Nanobody mutants against an oxidoreductase-like domain-containing protein

The target is an oxidoreductase-like domain-containing protein from Gammaproteobacteria: MSIKPDRITAMQQIIDAVKAEFPLYQQDTFTCGPDNSCVGCPKKLMDLVDTELQYWQHQLDRGIAPGFDDLNQFGKMCKNVRRALVRNNRITA

The starting nanobody, numbered sequentially like the target, is: QLQLVESGGGLVQAGGSMRLSCAASRNILYFVMGWHRQAPGKQRELVAKIRLGDPDYADSVKGRFTISRDNTKNTVYLQMNSLKVEDTAVYYCAAEASVFGSRYWGQGTQVTVSS

The predicted pose of the binder on its target:
């Protein structure tokens, strides 16, 4: 009997859920705020999420498990971004 | 916005076969796709689900039902063989991003198995 690493599975599930729902590569559907700061802007958020997602996907492909802090931080980031996407009508509530 | 439309249900003789289809309005590759069923007077139950290429089945249908997907058509299938009267139910397609608490349902398709 082998022990299945729950942290690897949990991170892969977050990555898959992001790939399922988030418009990661739809550049023509985004606008930034008036000062072009992009803090909270969907385009900037998609770039940030994609960067973190690619990093963790690479780690998982090598069999490297995330820590619980990594899971919590990435999960919270994705949930906060999802809320912003819903608020901007990019995902149905 | 994800919309799911089931088709392929109907009346079938016990021991027979039937294939259900679920057409999605957009890419479903990374959703956990599933089939659920609800018989009269019973709670809706999971029948089969598939994550990427990894299927999982309820014990009551193992060896008889096969879930699959066609990535080029954004379509999920349920092949049902050796059908029994107890398989009679409304079958619902579901797409799930459960990490976020997201689940999208189709309208359902009736499957009736006669003896």
């Amino acid at each position: 009997m082998s022990i299945k690493p729950d942290r690897i599975t949990a991170m892969q599930q977050i990555i898959d859920a992001v790939k399922a729902e988030f418009p990661l590569y739809q550049q023509d559907t985004f606008t930034c705020g008036p000062d072009n700061s992009c803090v909270g802007c969907p385009k900037k958020l998609m770039d940030l999420v994609d960067t973190e997602l690619q990093y963790w996907q690479h780690q998982l492909d090598r069999g490297i498990a995330p820590g619980f802090d990594d899971l919590n931080q990435f999960g919270k980031m994705c949930k906060n971004v999802r809320r912003a996407l819903v608020r901007n009508n990019r995902i149905t509530a | 916005q994800l919309q799911l439309v089931e088709s392929g249900g109907g009346l079938v003789q016990a021991g027979g076969s039937m294939r259900l289809s679920c057409a999605a309005s957009r890419n479903i590759l990374y959703f956990v796709m599933g089939w659920h069923r609800q018989a009269p007077g019973k709670q809706r139950e999971l029948v089969a689900k598939i994550r990427l290429g990894d299927p999982d089945y309820a014990d009551s249908v193992k060896g008889r039902f096969t879930i699959s997907r066609d990535n080029t058509k954004n379509t999920v299938y349920l092949q049902m063989n050796s059908l029994k009267v107890e398989d009679t139910a409304v079958y619902y397609c579901a797409a799930e991003a459960s990490v976020f608490g997201s689940r999208y349902w189709g309208q359902g398709t009736q499957v009736t198995v006669s003896s």

Every structure here is predicted, and every statement about binding is inferred from those predictions, with nothing measured.

With the starting nanobody as the reference, what does V99N do to a CDR3 valine that rests on the target's helical residues Q13, I14 and A17? Computed binding goes down sharply. The mutant has no reliable pose, probably because a polar amide suits this largely nonpolar patch poorly.

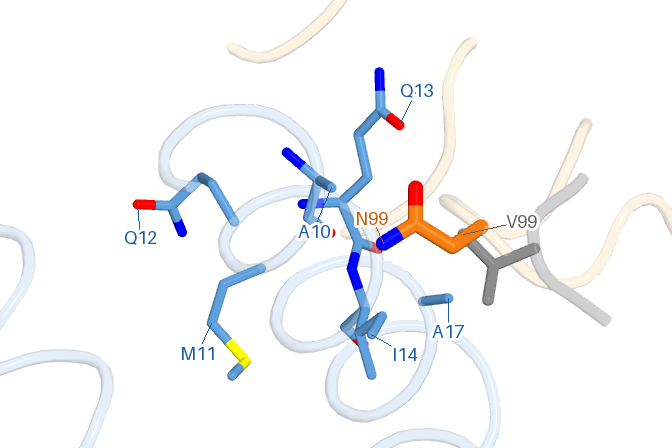
V99N overlaid on the reference pose, with the old side chain gray, the new one orange and target residues, including Q13, I14 and A17, blue. Only one of the repeated predictions is pictured each time, with dashes for its possible hydrogen bonds; the description keeps to bonds found in a majority of the models.

What if the same valine becomes tyrosine, V99Y? Computed binding goes up, and this mutant becomes the reference. The ring keeps target I14 and trades Q13 and A17 for G75 and K79, suggesting that a large side chain with a nonpolar face can bridge two helical stretches.

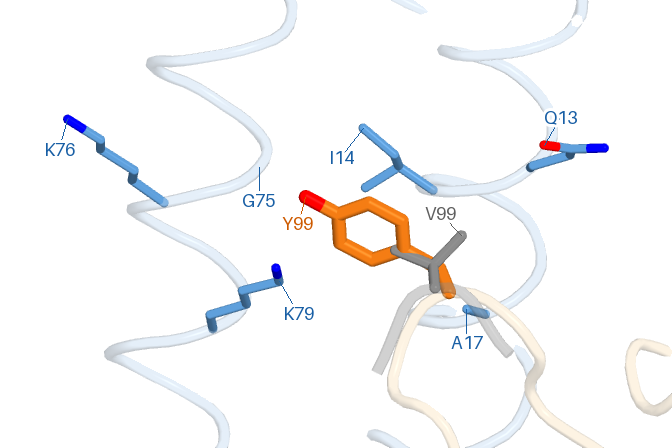
V99Y with target Q13, I14, A17, G75 and K79.

How does Y99A/F100Y fare, removing that ring and adding a hydroxyl to its neighbor, which lies among target A17, V18, F22, C78, K79 and R82? The pair is computed to be strongly unfavorable, and no dependable pose emerges. Lost packing at 99 or a buried hydroxyl at 100 could each be responsible.

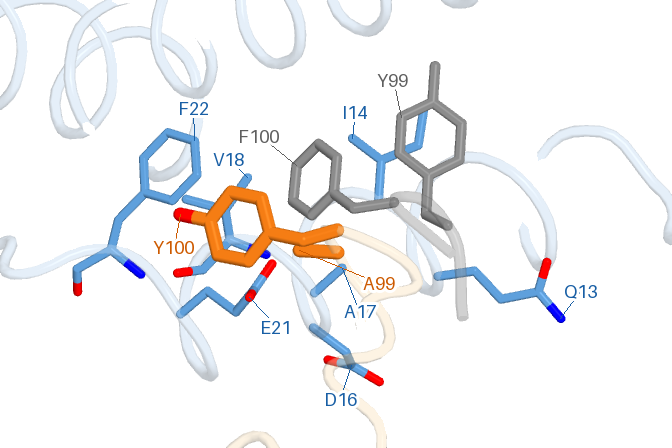
Y99A/F100Y overlaid on the reference pose, near target I14, A17, V18 and F22.

In CDR2, L52 has no consistent target contact, while Y99 in CDR3 touches target I14, G75 and K79. What follows from L52R/Y99F? Computed binding goes up, and both mutations enter the reference. R52 lies against target Q12 and forms a salt bridge with D16, while F99 keeps the tyrosine's partners. The new charge pair may help, though this mutant alone cannot divide the credit.

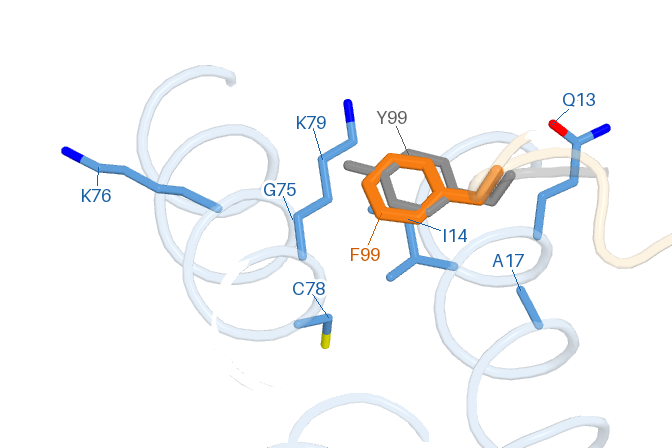
Y99F with target I14, G75 and K79.

Can isoleucine, in F100I, stand in for the ring nestled among target A17, V18, F22, C78, K79 and R82? Computed binding goes far down, leaving the nanobody without a credible placement. Being hydrophobic is apparently insufficient here, and the site may need the size and flat shape of phenylalanine.

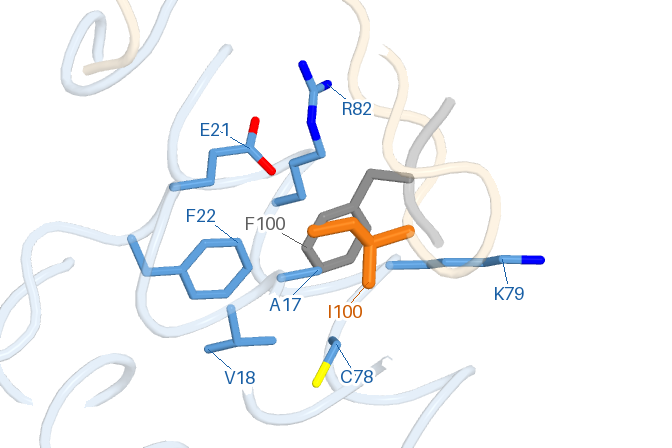
F100I among target A17, V18, F22, C78, K79 and R82.

In CDR1, Y30 lies across target D16, K19 and A20. What does a different ring do, in Y30H? The mutation is computed to be unfavorable. Histidine touches the same residues, so the contacts do not explain the loss, although its smaller, more polar ring may cover them less well.

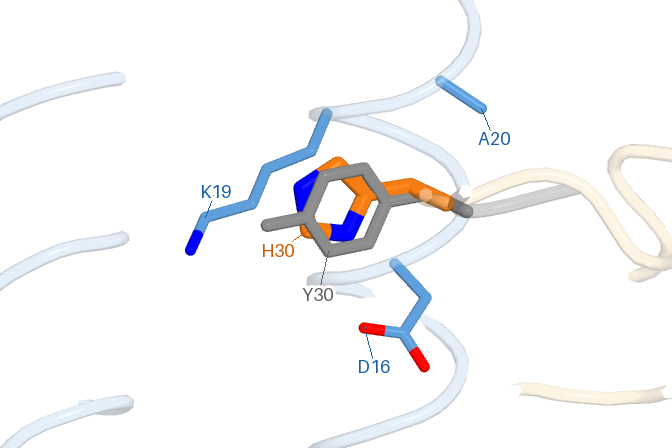
Y30H beside target D16, K19 and A20.

What about R26E/S102Y, where CDR1's R26 hydrogen-bonds to the backbone of target A20 and CDR3's S102 to target E21 and R82? Computed binding goes down steeply, with no trustworthy pose. Glutamate cannot donate the arginine's hydrogen bond, and tyrosine may crowd the serine's site, but either could dominate.

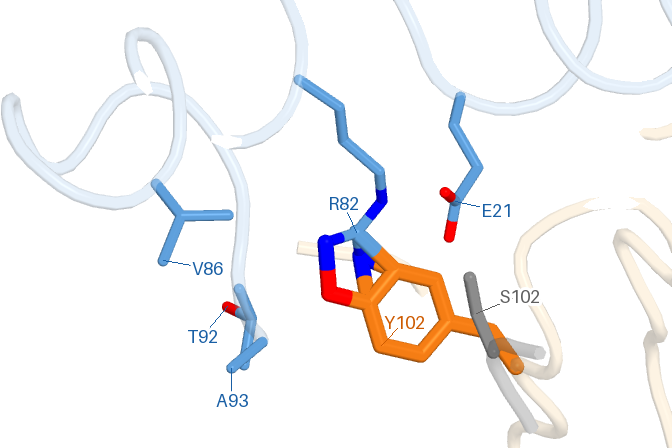
S102Y near target E21 and R82.

A97 in CDR3 sits against target A17 and E21. What happens when A97G removes its methyl group? The change is computed to be very unfavorable. Glycine makes no lasting contact and the pose shifts: the nanobody's Q1 and L2 reach target E21 and A20, its R26 loses the bond to A20, and its Y30 leaves target K19 and A20 for Q12. The methyl probably seats the loop, which glycine may also loosen.

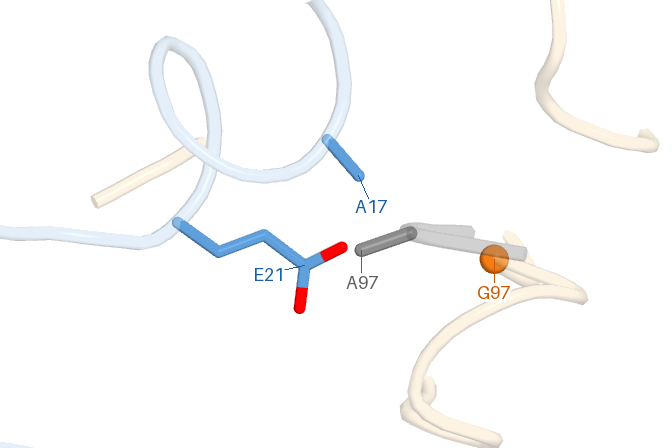
A97G beside target A17 and E21.

Would Y30R suit the spot where tyrosine covers target D16, K19 and A20? Computed binding goes down a long way, and the pose becomes uncertain. Arginine could in principle pair with D16, but it gives up the ring and brings positive charge near K19, which may cost more.

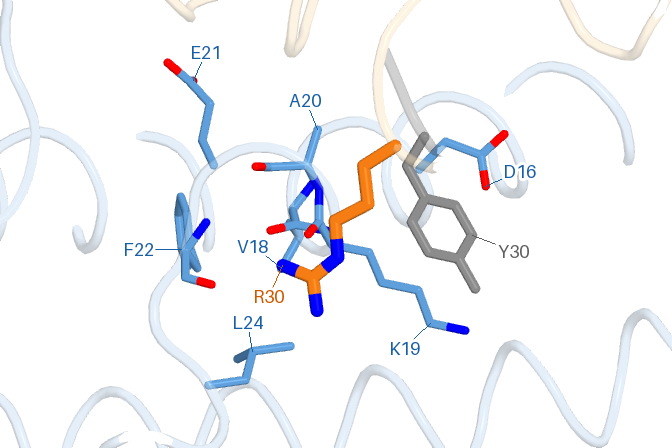
Y30R overlaid on the reference pose, near target D16, K19 and A20.

And Y30Q/S102D, changing that tyrosine along with the serine bonded to target E21 and R82? This combination is computed to be highly unfavorable and yields no convincing complex. Losing the ring and placing an acid beside target E21 are both plausible causes that cannot be separated here.

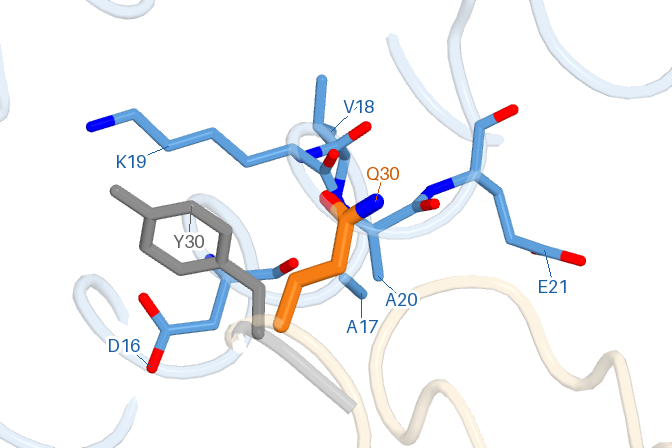
Y30Q overlaid on the reference pose, near target D16, K19 and A20.

What if R52L returns leucine to the position where arginine touches target Q12 and pairs with D16? Computed binding goes down. Leucine finds no stable partner, and the nanobody's R51 takes up the salt bridge to D16. Since F99 is unchanged, R52 appears to make a contribution that its neighbor cannot fully replace.

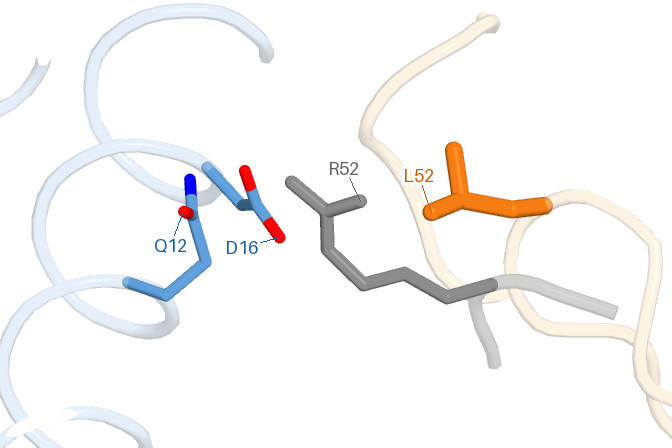
R52L with target Q12 and D16.

How does a ring compare with that arginine at target Q12 and D16, in R52F? Computed binding is essentially level, and the reference keeps R52. Phenylalanine leans on D16 while the nanobody's R51 supplies the salt bridge, so ring packing may compensate in a way that leucine does not.

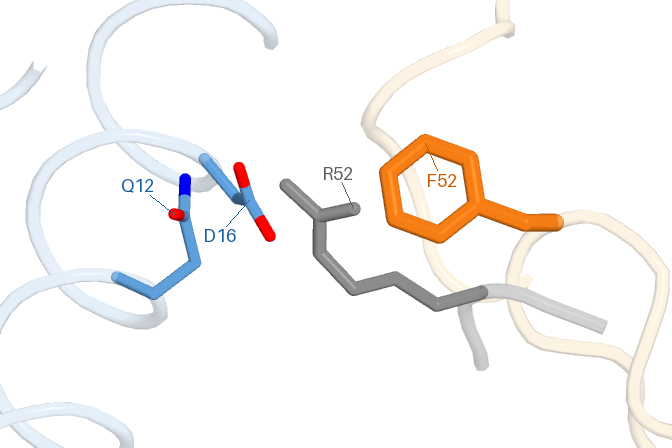
R52F with target Q12 and D16.

Y104 in CDR3 both presses against target E21 and hydrogen-bonds to it. What comes of Y104G? It is computed to be unfavorable. Position 104 and the nanobody's F31 both lose E21, although its R51 gains packing with target Q13. The two rings seem to hold the glutamate together.

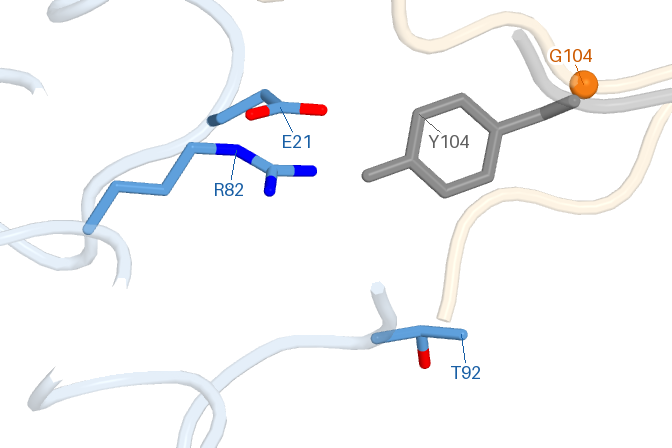
Y104G with target E21, R82 and T92.

Where does R52L/S102N land, replacing the arginine at target Q12 and D16 and the serine at E21 and R82? Computed binding goes down. L52 loses contact, and N102 bonds only to E21. Elsewhere the nanobody's R51 pairs with target D16, while its R26 pairs with E21 and its F100 touches that glutamate. R52L is already unfavorable alone, so the asparagine's share is unclear.

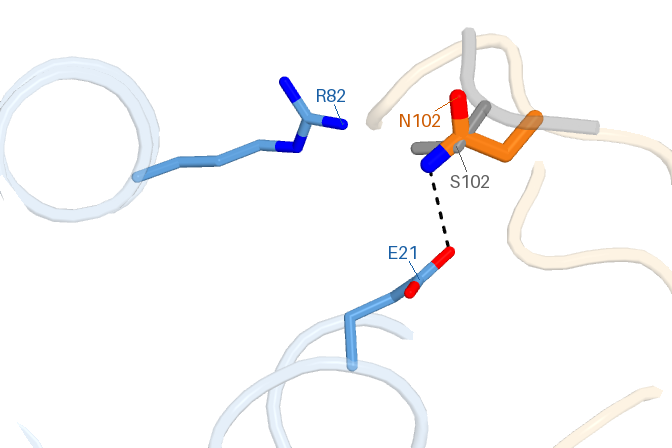
S102N with target E21 and R82.

F31 in CDR1 covers target A20 and E21. Can the flexible chain in F31M do the same job? The swap is computed to be unfavorable. Methionine keeps only A20, and the nanobody's Y104 stops packing against E21, again suggesting that the rings support each other.

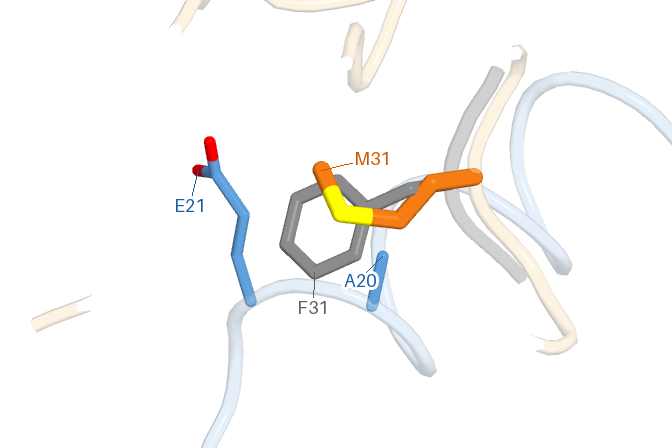
F31M beside target A20 and E21.

What of a branched chain in place of that ring over target A20 and E21, in F31L? Computed binding goes down heavily. The contacts change just as with methionine, so they do not explain the larger loss. Perhaps leucine adapts less easily to the space a flat ring leaves.

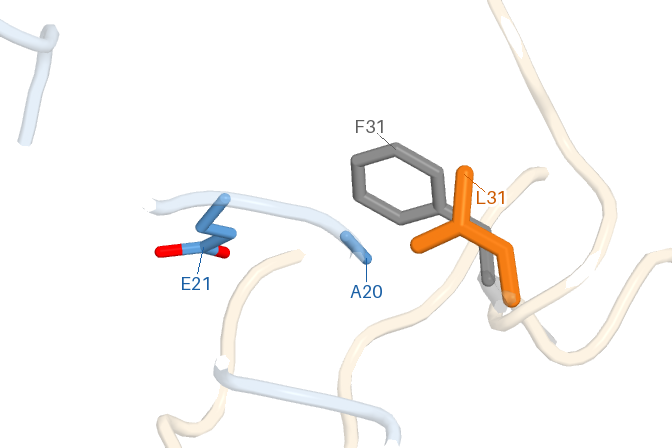
F31L beside target A20 and E21.

Y104T keeps a hydroxyl where tyrosine packs and bonds with target E21. Does it serve as well? Computed binding goes down. Threonine only grazes E21, the nanobody's F31 loses that residue, and its R26 loses the bond to target A20. The shorter side chain probably lacks the reach.

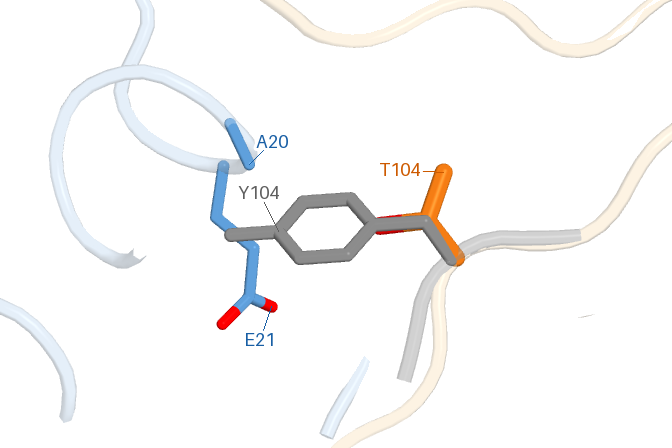
Y104T near target A20 and E21, with the reference overlaid on the mutant's pose.

In the reference, CDR2's R51 only brushes target Q13. What does R51Y bring? It is computed to be favorable, and the mutant becomes the reference. Tyrosine lies against target Q13 and D16 and hydrogen-bonds to D16. With R52 already providing the charge, a ring bearing a hydroxyl seems a better use of this position.

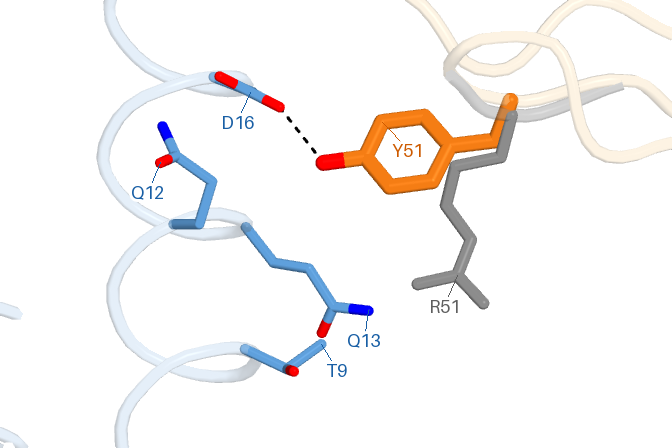
R51Y with target T9, Q12, Q13 and D16.

With Y51 in place, how does R52L fare, removing the arginine from target Q12 and D16? Computed binding goes down sharply. Leucine scarcely reaches D16, and Y51 loses its packing against target Q13. The penalty is larger than before, probably because position 51 no longer offers an arginine to take over the salt bridge.

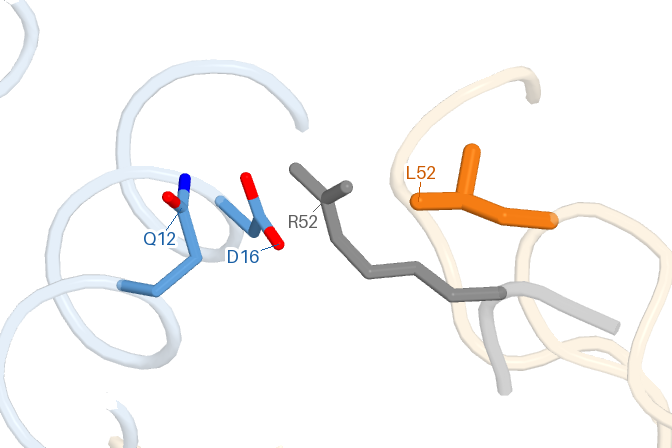
R52L beside target Q12 and D16.

The best design carries R51Y/L52R/V99F, and its computed binding is far above that of the start, with a confidently predicted interface: QLQLVESGGGLVQAGGSMRLSCAASRNILYFVMGWHRQAPGKQRELVAKIYRGDPDYADSVKGRFTISRDNTKNTVYLQMNSLKVEDTAVYYCAAEASFFGSRYWGQGTQVTVSS

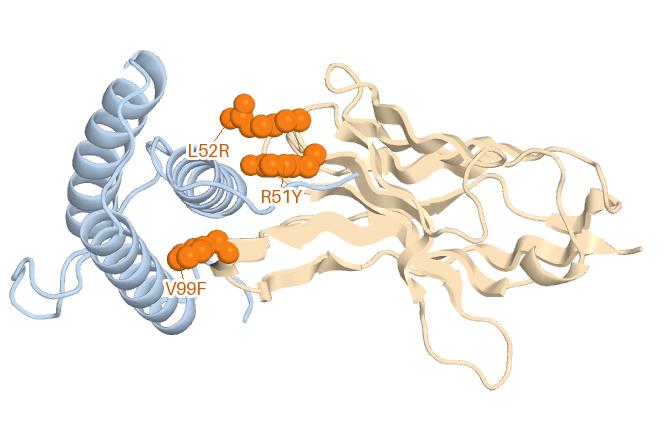
The whole final complex, with the target pale blue, the nanobody pale orange and the R51Y/L52R/V99F side chains as orange spheres.

What, then, does this target want from a binder? The predictions favor aromatic packing along its helix from Q12 to E21. In the nanobody's CDR3, that means phenylalanine at 100 and phenylalanine or tyrosine at 99, both reaching across to the target's helical stretch around K79, with A97 seated close against target A17. They also favor Y30 over target D16, K19 and A20, and F31 and Y104 together on E21.

The favored polar contacts are a tyrosine at 51 and an arginine at 52 for target D16, S102 and Y104 for target E21, and R26 for the backbone of target A20, although R26 and S102 are never changed alone. Phenylalanine is tolerated at 52 when an arginine at 51 supplies the charge. The predictions argue against a small polar residue at 99, glycine at 97, replacing the rings at 30, 31, 100 or 104 with smaller or nonaromatic side chains, and leaving target D16 without a positive partner.